The target was a HAD-superfamily subfamily IB hydrolase (TIGR01490) from Myxococcota.

Target sequence: MTTRPEPNAVGAFFDVDHTLLAVNSAVLWVRYQRRIGKMSAAKALRSLTWVVRYRLSLLDLEAMTTKAVRDYAGVPVAEVEAETRAWFEAEIVRWICPEGQARVARHRRDGHVVALLSSGTRFSVEPLAERLGVEHVLCTRLEEQDGVLTGKHVAPACAGPGKVVLAEKFAAEHDIDLSRSYFYTDSFSDLPMLERVGRPQVVSPDPRLLRRARALGWPIERWQAA

Starting minibinder sequence: SAQRDQDLANAKAKLAEAQEAIAKFLASEGKEDDMDNLDRLIALRFQFIDIVGAYPDDPDFIEEGQKLIDSMEDAIAAQ

A model of the two together, with the target as the first chain:
């Protein structure tokens, strides 16, 4: 065959925080770490400040990610995996939006390639993917060496324009036509990826994204926890 | 406009509340009310985000919001 006669696959990409989850999981992680005595008050404040900057879609998302991940230098991977899974079961599961879960199931039934596309790390995003039956995870990858986090991430961070870079690479690898694909998100910071797909889906939007979505005529939904 | 000016004043008031909440939270580390103080700070930050986020195409308003965040980071560093 000199060309591919079959149509390109359709993708369905889902953000996690304030989309598939009714909450910001990074805020809940900070709260959890404070409750169990594993995070200083100063570190908790710095972490919450990074969440605020991210929600306001501040310009240099890659530089902000670089600063945020430095605090993980030297932390054993197995320790983070175990703790994050315990936290997920105790704190996150009740925040899963049933409408989002049903939407994932619908895309799977339609034969679409479903992926999470999240600024979170694999430690929080993979347990959610497993619970929702999502095969693919695109996230901010922390550098791991000899079972230890190095305090660096693998560029690009899965945020803002970095989501487009990661999604285009994934699409090439899976024969996905992004012009026929869906992306679900709440955040104005994800505008580059919303503009990249042919079927942008705005879910529970922040005020900036709500205004832009109305101007562009994009579909708007609101999802809630059970 | 009058609404924009009021919203900026509200953001500044939320910063002042946040600075006080930061000091209280830091003072309560390891104490019984630590989690209550953290939860108040989280709520104030969400309220602040909602106010600043209402004016996404106003560069002066965004700049003021960033100055307020920087002031919070300076307060943290002073601890």
């Amino acid at each position: 065959m000199t060309t591919r006669p079959e149509p390109n696959a359709v993708g369905a990409f889902f953000d996690v925080d304030h989309t598939l989850l009714a909450v910001n999981s990074a805020v809940l992680w900070v709260r959890y770490q404070r409750r169990i005595g594993k995070m200083s008050a100063a570190k908790a404040l710095r972490s919450l400040t990074w969440v605020v900057r991210y929600r306001l879609s501040l310009l240099d998302l890659e530089a902000m990610t670089t600063k945020a991940v430095r605090d993980y230098a030297g932390v054993p991977v197995a320790e983070v995996e175990a703790e994050t899974r315990a936290w997920f079961e105790a704190e996150i599961v009740r925040w899963i939006c049933p409408e989002g879960q049903a939407r994932v199931a619908r895309h799977r039934r339609d034969g679409h390639v479903v992926a999470l596309l999240s600024s979170g790390t694999r430690f929080s995003v993979e347990p959610l993917a497993e619970r929702l039956g999502v095969e693919h995870v695109l996230c901010t990858r922390l550098e791991e060496q000899d079972g230890v986090l190095t305090g660096k991430h693998v560029a690009p961070a899965c945020a803002g324009p970095g989501k487009v870079v990661l999604a285009e690479k994934f699409a090439a690898e899976h024969d996905i036509d992004l012009s026929r694909s869906y992306f679900y998100t709440d955040s104005f910071s994800d505008l580059p990826m919303l503009e990249r797909v042919g079927r942008p889906q705005v879910v529970s939007p922040d005020p900036r994204l709500l205004r832009r979505a109305r101007a562009l005529g994009w579909p708007i939904e609101r999802w809630q926890a059970a | 406009s009058a609404q924009r000016d009021q919203d900026l004043a509200n953001a500044k008031a939320k910063l002042a509340e946040a600075q006080e909440a930061i000091a209280k939270f830091l003072a309560s580390e390891g104490k019984e009310d630590d989690m209550d103080n953290l939860d108040r700070l989280i709520a104030l930050r969400f309220q602040f985000i909602d106010i600043v986020g209402a004016y996404p195409d106003d560069p002066d308003f965004i700049e003021e919001g960033q100055k307020l965040i920087d002031s919070m980071e300076d307060a943290i560093a002073a601890q």

All structures and effects on binding were computed, and none was tested experimentally.

## Variant 1

Binder Leu38, which lay in helix 2 against target Arg31 and Arg34, was mutated to Gln. The resulting binder was predicted to hold the target far less well than the starting design, which remained the baseline. The complex could not be modeled reliably. Leucine probably suits the aliphatic stems of the two arginines better than a polar amide does.

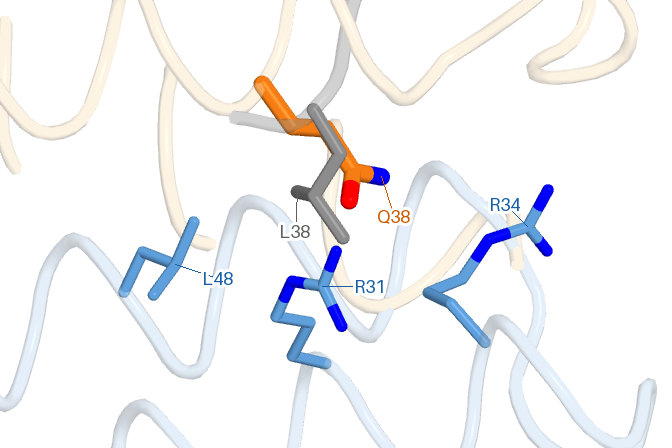
Leu38 to Gln, superimposed on the baseline pose, with the old side chain in gray, the new one in orange and target Arg31, Arg34 and Leu48 in blue. Each close-up shows one of several predicted models, with close polar atoms joined by dashes; some don't hold up in repeat predictions, and the text doesn't count them.

## Variant 2

Leu26 to Asn, in binder helix 1, was combined with Glu29 to Asp and Gly30 to Ala in the following loop. Leu26 had touched target Ala41 and Leu45, Glu29 had bonded to target Arg34 and the Ala41 backbone, and Gly30 had grazed Arg34. The set amounted to a large downgrade in predicted binding and was discarded. No dependable pose emerged. Lost hydrophobic packing at position 26 may have contributed, but the effects could not be separated.

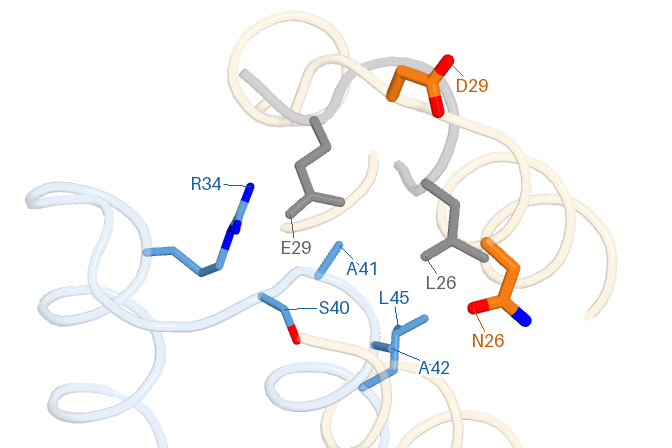
Leu26 to Asn and Glu29 to Asp, superimposed on the baseline pose near target Arg34, Ala41 and Leu45.

## Variant 3

Binder Lys31, a loop residue without persistent target contact, was mutated to Glu. Following this change, the complex showed greatly improved computed binding, and the variant became the baseline. Glu31 also stayed off the target, although binder Leu41, Leu68 and Met72 gained contacts with target Leu48, Val52 and Leu45, respectively, and a few others lapsed. No direct contact explained the gain; the charge reversal may have favored approach to this arginine-rich surface.

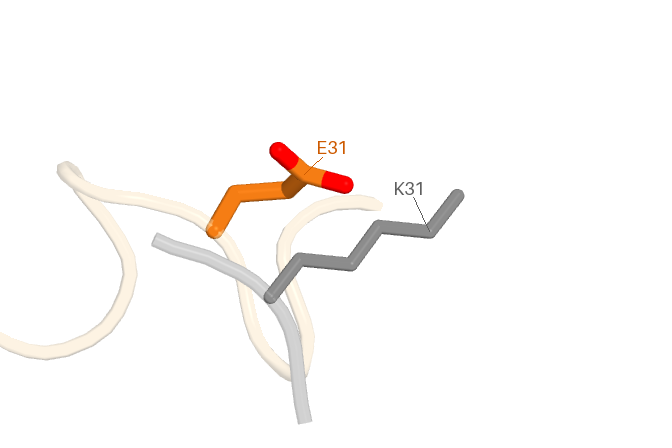
Lys31 to Glu, with no target residue near enough to be drawn.

## Variant 4

Phe46 to Trp, Pro56 to Ala and Leu68 to Ser were tried together, replacing binder residues that touched target Asn24, Arg208 and Val52, respectively. Binding held about steady in the model, and the baseline was kept. Trp46 additionally reached target Val27, Val51 and Arg55, Ala56 stayed on Arg208, and Ser68 nearly lost Val52. The larger ring may have offset packing lost elsewhere.

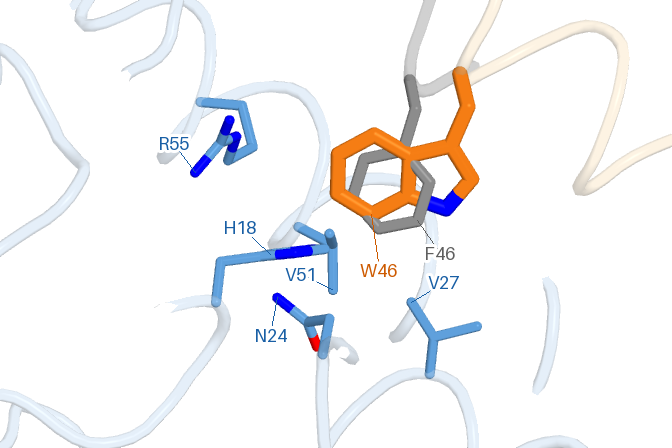
Phe46 to Trp, with target Asn24, Val27, Val51 and Arg55.

## Variant 5

Met72 to Leu altered a binder helix 3 residue that spanned target Leu45, Leu48, Thr49 and Val52. When it was introduced into the baseline, predicted binding weakened sharply, so it was not retained. Leu72 only brushed target Thr49. Although similarly hydrophobic, branched leucine probably lacked the reach and flexibility that let methionine fit along this target helix.

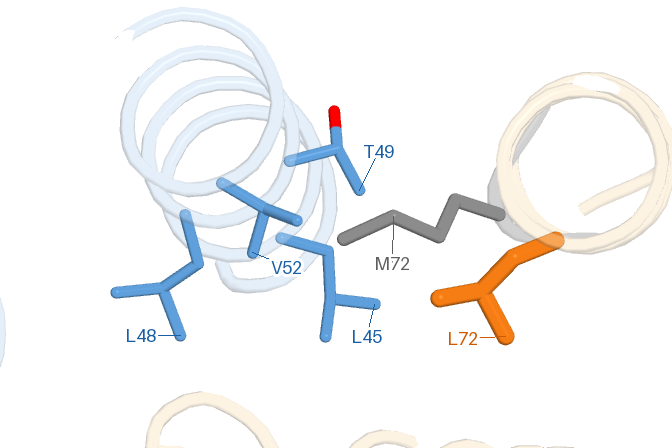
Met72 to Leu, with target Leu45, Leu48, Thr49 and Val52.

## Variant 6

Binder Phe25, in helix 1 against target Ala41 and Ala44, was mutated to Tyr. The variant was predicted to be a much weaker binder and was dropped. Tyr25 hydrogen-bonded to target Arg34 and kept Ala41 but left Ala44, and several nonpolar contacts elsewhere disappeared. Accommodating the hydroxyl may have cost more in packing than the new bond returned.

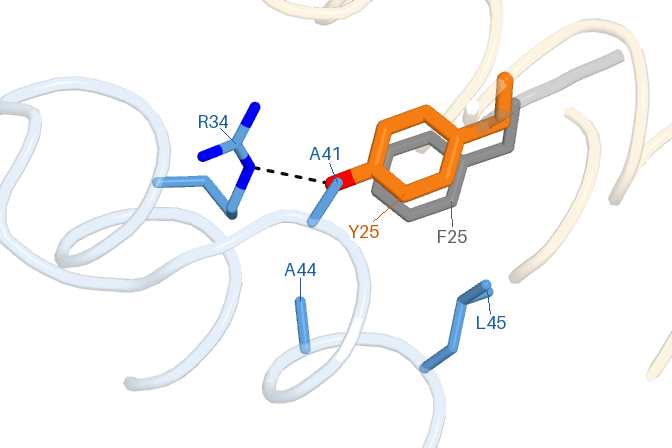
Phe25 to Tyr, with target Arg34, Ala41, Ala44 and Leu45.

## Variant 7

Leu41 to Ala shortened a binder helix 2 side chain that rested on target Leu48. The binder bearing it was expected to adhere less well than the baseline, which was kept. Ala41 made no lasting target contact, suggesting that a methyl group was too short to support this hydrophobic patch.

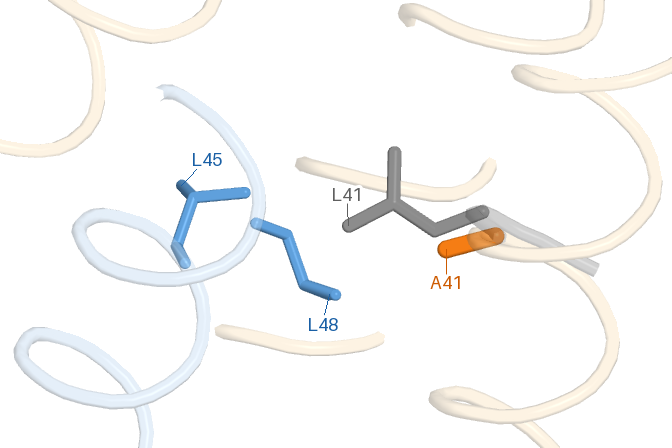
Leu41 to Ala, with target Leu45 and Leu48.

## Variant 8

Binder Asp34, which formed a salt bridge from helix 2 to target Arg34, was mutated to Tyr. This was a severe downgrade to modeled binding and was not carried forward. The variant could not be placed on the target with confidence. Beyond removing the charge, the bulky ring may have crowded a site suited to a small polar residue.

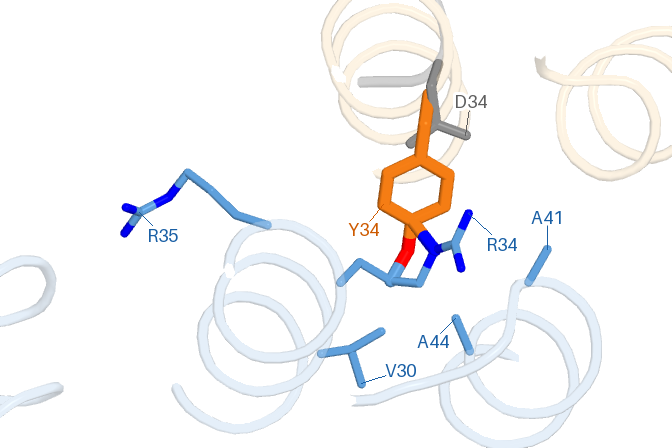
Asp34 to Tyr, with target Val30, Arg34 and Arg35.

## Variant 9

The binder received Leu26 to Tyr, Glu29 to Ala and Ile76 to Phe. On the target, Leu26 had contacted Ala41 and Leu45, Glu29 had engaged Arg34 and Ala41, and Ile76 had met Leu45 and Arg46. Afterward, the complex showed essentially unchanged predicted binding, and the baseline stood. Both rings added target Ala42 and Phe76 also reached Thr49, whereas Ala29 gave up the salt bridge and backbone hydrogen bond. Broader packing plausibly compensated for the polar losses.

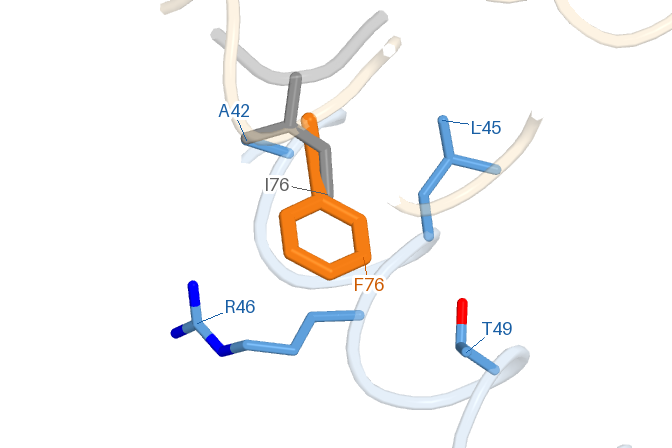
Ile76 to Phe, with target Ala42, Leu45, Arg46 and Thr49.

## Variant 10

Leu26 to Val was tried alone, at the binder position covering target Ala41 and Leu45. Binding dropped steeply in the model, and the mutation was rejected. Val26 scarcely reached target Leu45 and no longer met Ala41. Valine was probably too short to fill the space, and its β-branching is also less favorable in a helix.

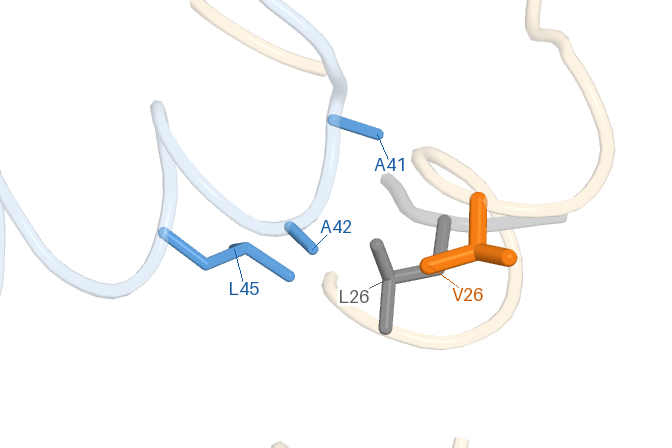
Leu26 to Val, with target Ala41, Ala42 and Leu45.

## Variant 11

Ile76 to Leu changed a binder helix 3 residue lying against target Leu45 and Arg46. When it was introduced, predicted binding improved, and the variant became the baseline. Leu76 kept both contacts and added target Ala42, while binder Ile49 picked up target Leu56. Moving the branch point outward probably allowed a closer fit at the same side-chain volume.

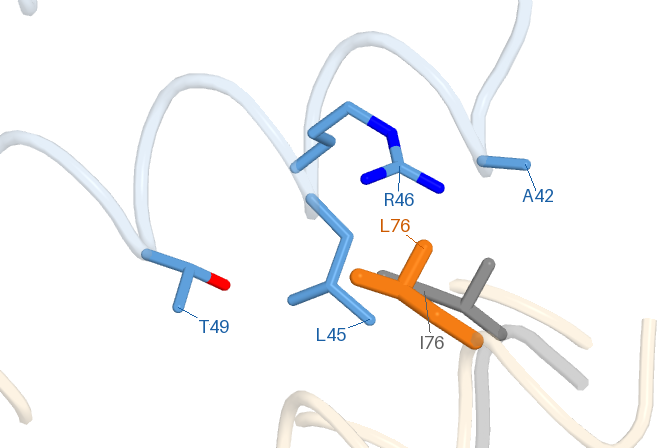
Ile76 to Leu, with target Ala42, Leu45, Arg46 and Thr49.

## Variant 12

Binder mutations Ile22 to Lys, Leu38 to Ser and Leu76 to Phe were combined. On the target, Ile22 had touched Leu45, Leu38 had touched Arg31 and Arg34, and Leu76 had covered Ala42, Leu45 and Arg46. The variant was computed to be a far weaker binder and was set aside. Its pose was uncertain. Because Phe76 had been tolerated in variant 9, the two polar replacements of hydrophobic residues were the likelier causes.

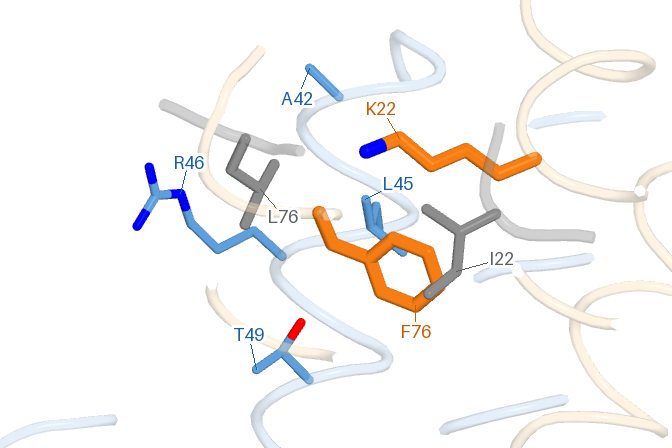
Leu76 to Phe and Ile22 to Lys, superimposed on the baseline pose near target Ala42, Leu45 and Arg46.

## Variant 13

Glu29 to Ala, Leu38 to Arg and Asp50 to Pro were made together. Binder Glu29 had engaged target Arg34 and Ala41, Leu38 had rested on Arg31 and Arg34, and Asp50 had touched Pro207. This binder was predicted to grip the target far more poorly than the baseline and was discarded. No reliable complex was obtained. Arg38 may have been repelled by the target arginines, and proline may have distorted helix 2, but neither effect was isolated.

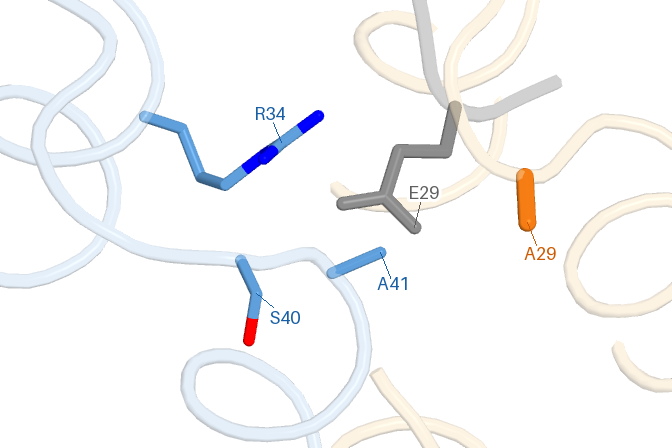
Glu29 to Ala, superimposed on the baseline pose near target Arg34, Ser40 and Ala41.

## Variant 14

The binder received Ser1 to Gly, Asp34 to Ser and Phe48 to Tyr. Of the original residues, only Asp34 consistently contacted the target, through its salt bridge to Arg34. The set was about neutral for predicted binding and was not adopted. Ser34 hydrogen-bonded to the same arginine, while Gly1 and Tyr48 stayed out of the interface. A small polar side chain thus appeared adequate at position 34, even without a charge.

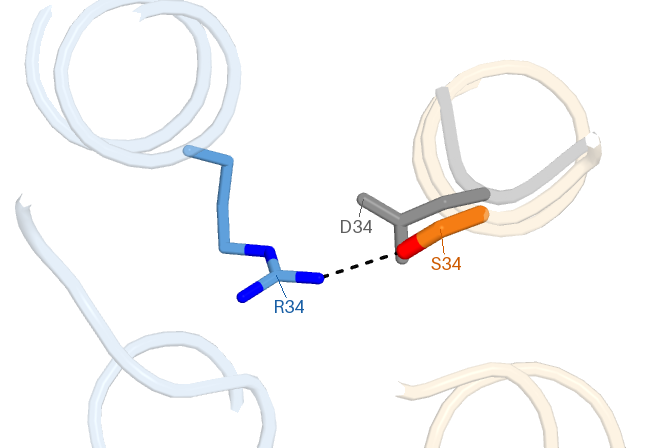
Asp34 to Ser, with target Arg34.

## Variant 15

Arg45 to Leu, in binder helix 2, was combined with Asp57 to Asn and Ile62 to Ala. Arg45 had leaned on target Val52; the other two had no stable target contact. Following these mutations, the complex showed improved modeled binding, and all three entered the baseline. Binder Leu45 contacted target Leu48 as well as Val52, and binder Phe46 gained target Val51, although binder Leu41, Leu68 and Met72 lost some packing. Leucine plausibly suited this nonpolar patch, and removed a positive charge near the target's arginines, but its share of the gain was not isolated.

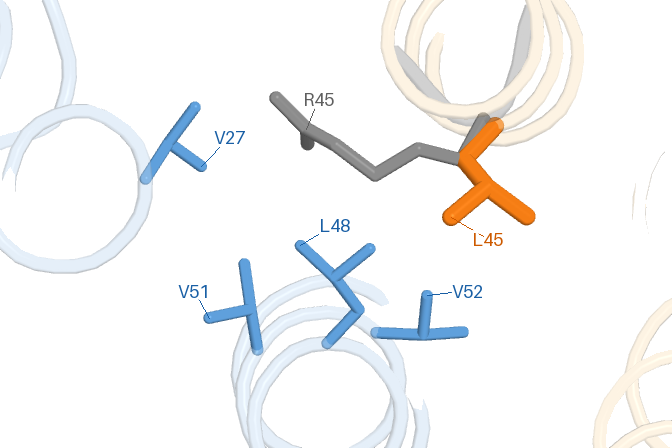
Arg45 to Leu, with target Val27, Leu48, Val51 and Val52.

## Variant 16

Ala18 to Val was tried at a binder helix 1 position lacking sustained target contact. Computed binding stayed roughly level, and the baseline was retained. Val18 likewise did not engage the target, which probably explained why the added bulk mattered little.

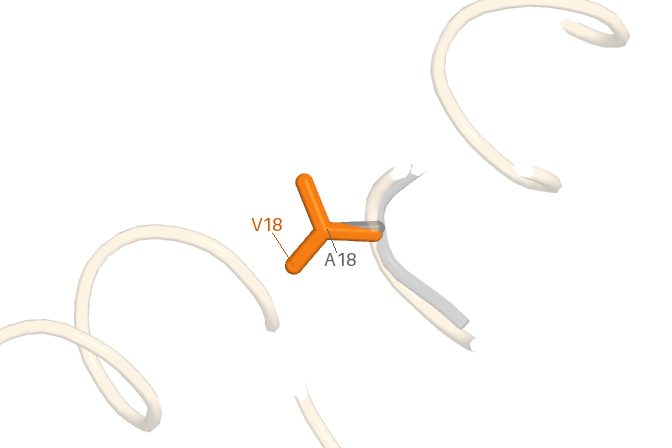
Ala18 to Val, with no target residue near enough to be drawn.

## Variant 17

Binder mutations Glu20 to Ala, Asp34 to Ser and Ala43 to Ser were combined. Only Asp34 had a regular target partner, Arg34. When they were introduced, predicted binding was left essentially unchanged, and none was kept. Ser34 again replaced the salt bridge with a hydrogen bond, and the other two positions remained out of contact, supporting the interpretation of variant 14.

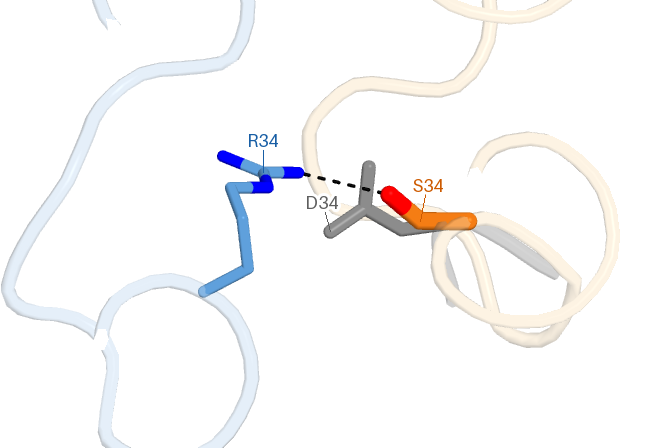
Asp34 to Ser, beside target Arg34.

## Variant 18

Binder Val52, in helix 2 against target Leu56, was mutated to Ile. The variant was predicted to be about as effective a binder as the baseline and was not adopted. Ile52 met the same leucine, and its extra carbon apparently found no further surface to cover.

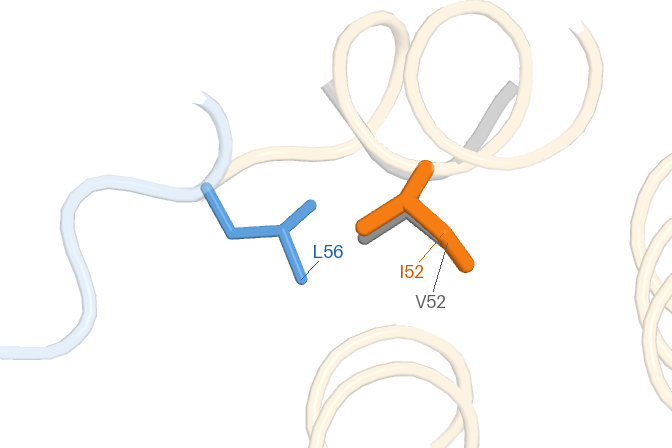
Val52 to Ile, with target Leu56.

## Final design and target preferences

The best design was variant 15, which carried Lys31 to Glu, Arg45 to Leu, Asp57 to Asn, Ile62 to Ala and Ile76 to Leu. It was predicted to bind far better than the starting design, with a confidently modeled interface.

Final sequence: SAQRDQDLANAKAKLAEAQEAIAKFLASEGEEDDMDNLDRLIALLFQFIDIVGAYPNDPDFAEEGQKLIDSMEDALAAQ

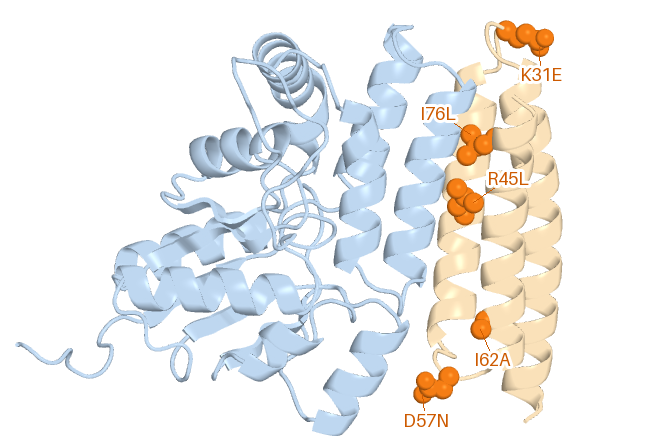
The final complex, with the target in pale blue, the binder in pale orange and side chains that differ from the start as orange spheres.

The predictions favored closely fitted hydrophobic side chains along the target helix running from Ala41 to Leu56, supplied by binder Ile22, Phe25, Leu26, Leu45, Met72 and Leu76. Shape mattered as well as hydrophobicity: phenylalanine was preferred to tyrosine at binder position 25, leucine to valine at 26, methionine to leucine at 72, and leucine to isoleucine at 76.

Around the target's arginines, the predictions favored binder Leu38 against Arg31 and Arg34, and glutamate over lysine at binder position 31. Binder Glu29, Asp34, Asp39 and Glu73 supplied salt bridges, although serine was tolerated at 34, as was alanine at 29 alongside larger residues at 26 and 76. The models disfavored polar or charged residues at binder position 38, a bulky ring at 34, and shortening of the leucines at 26 and 41.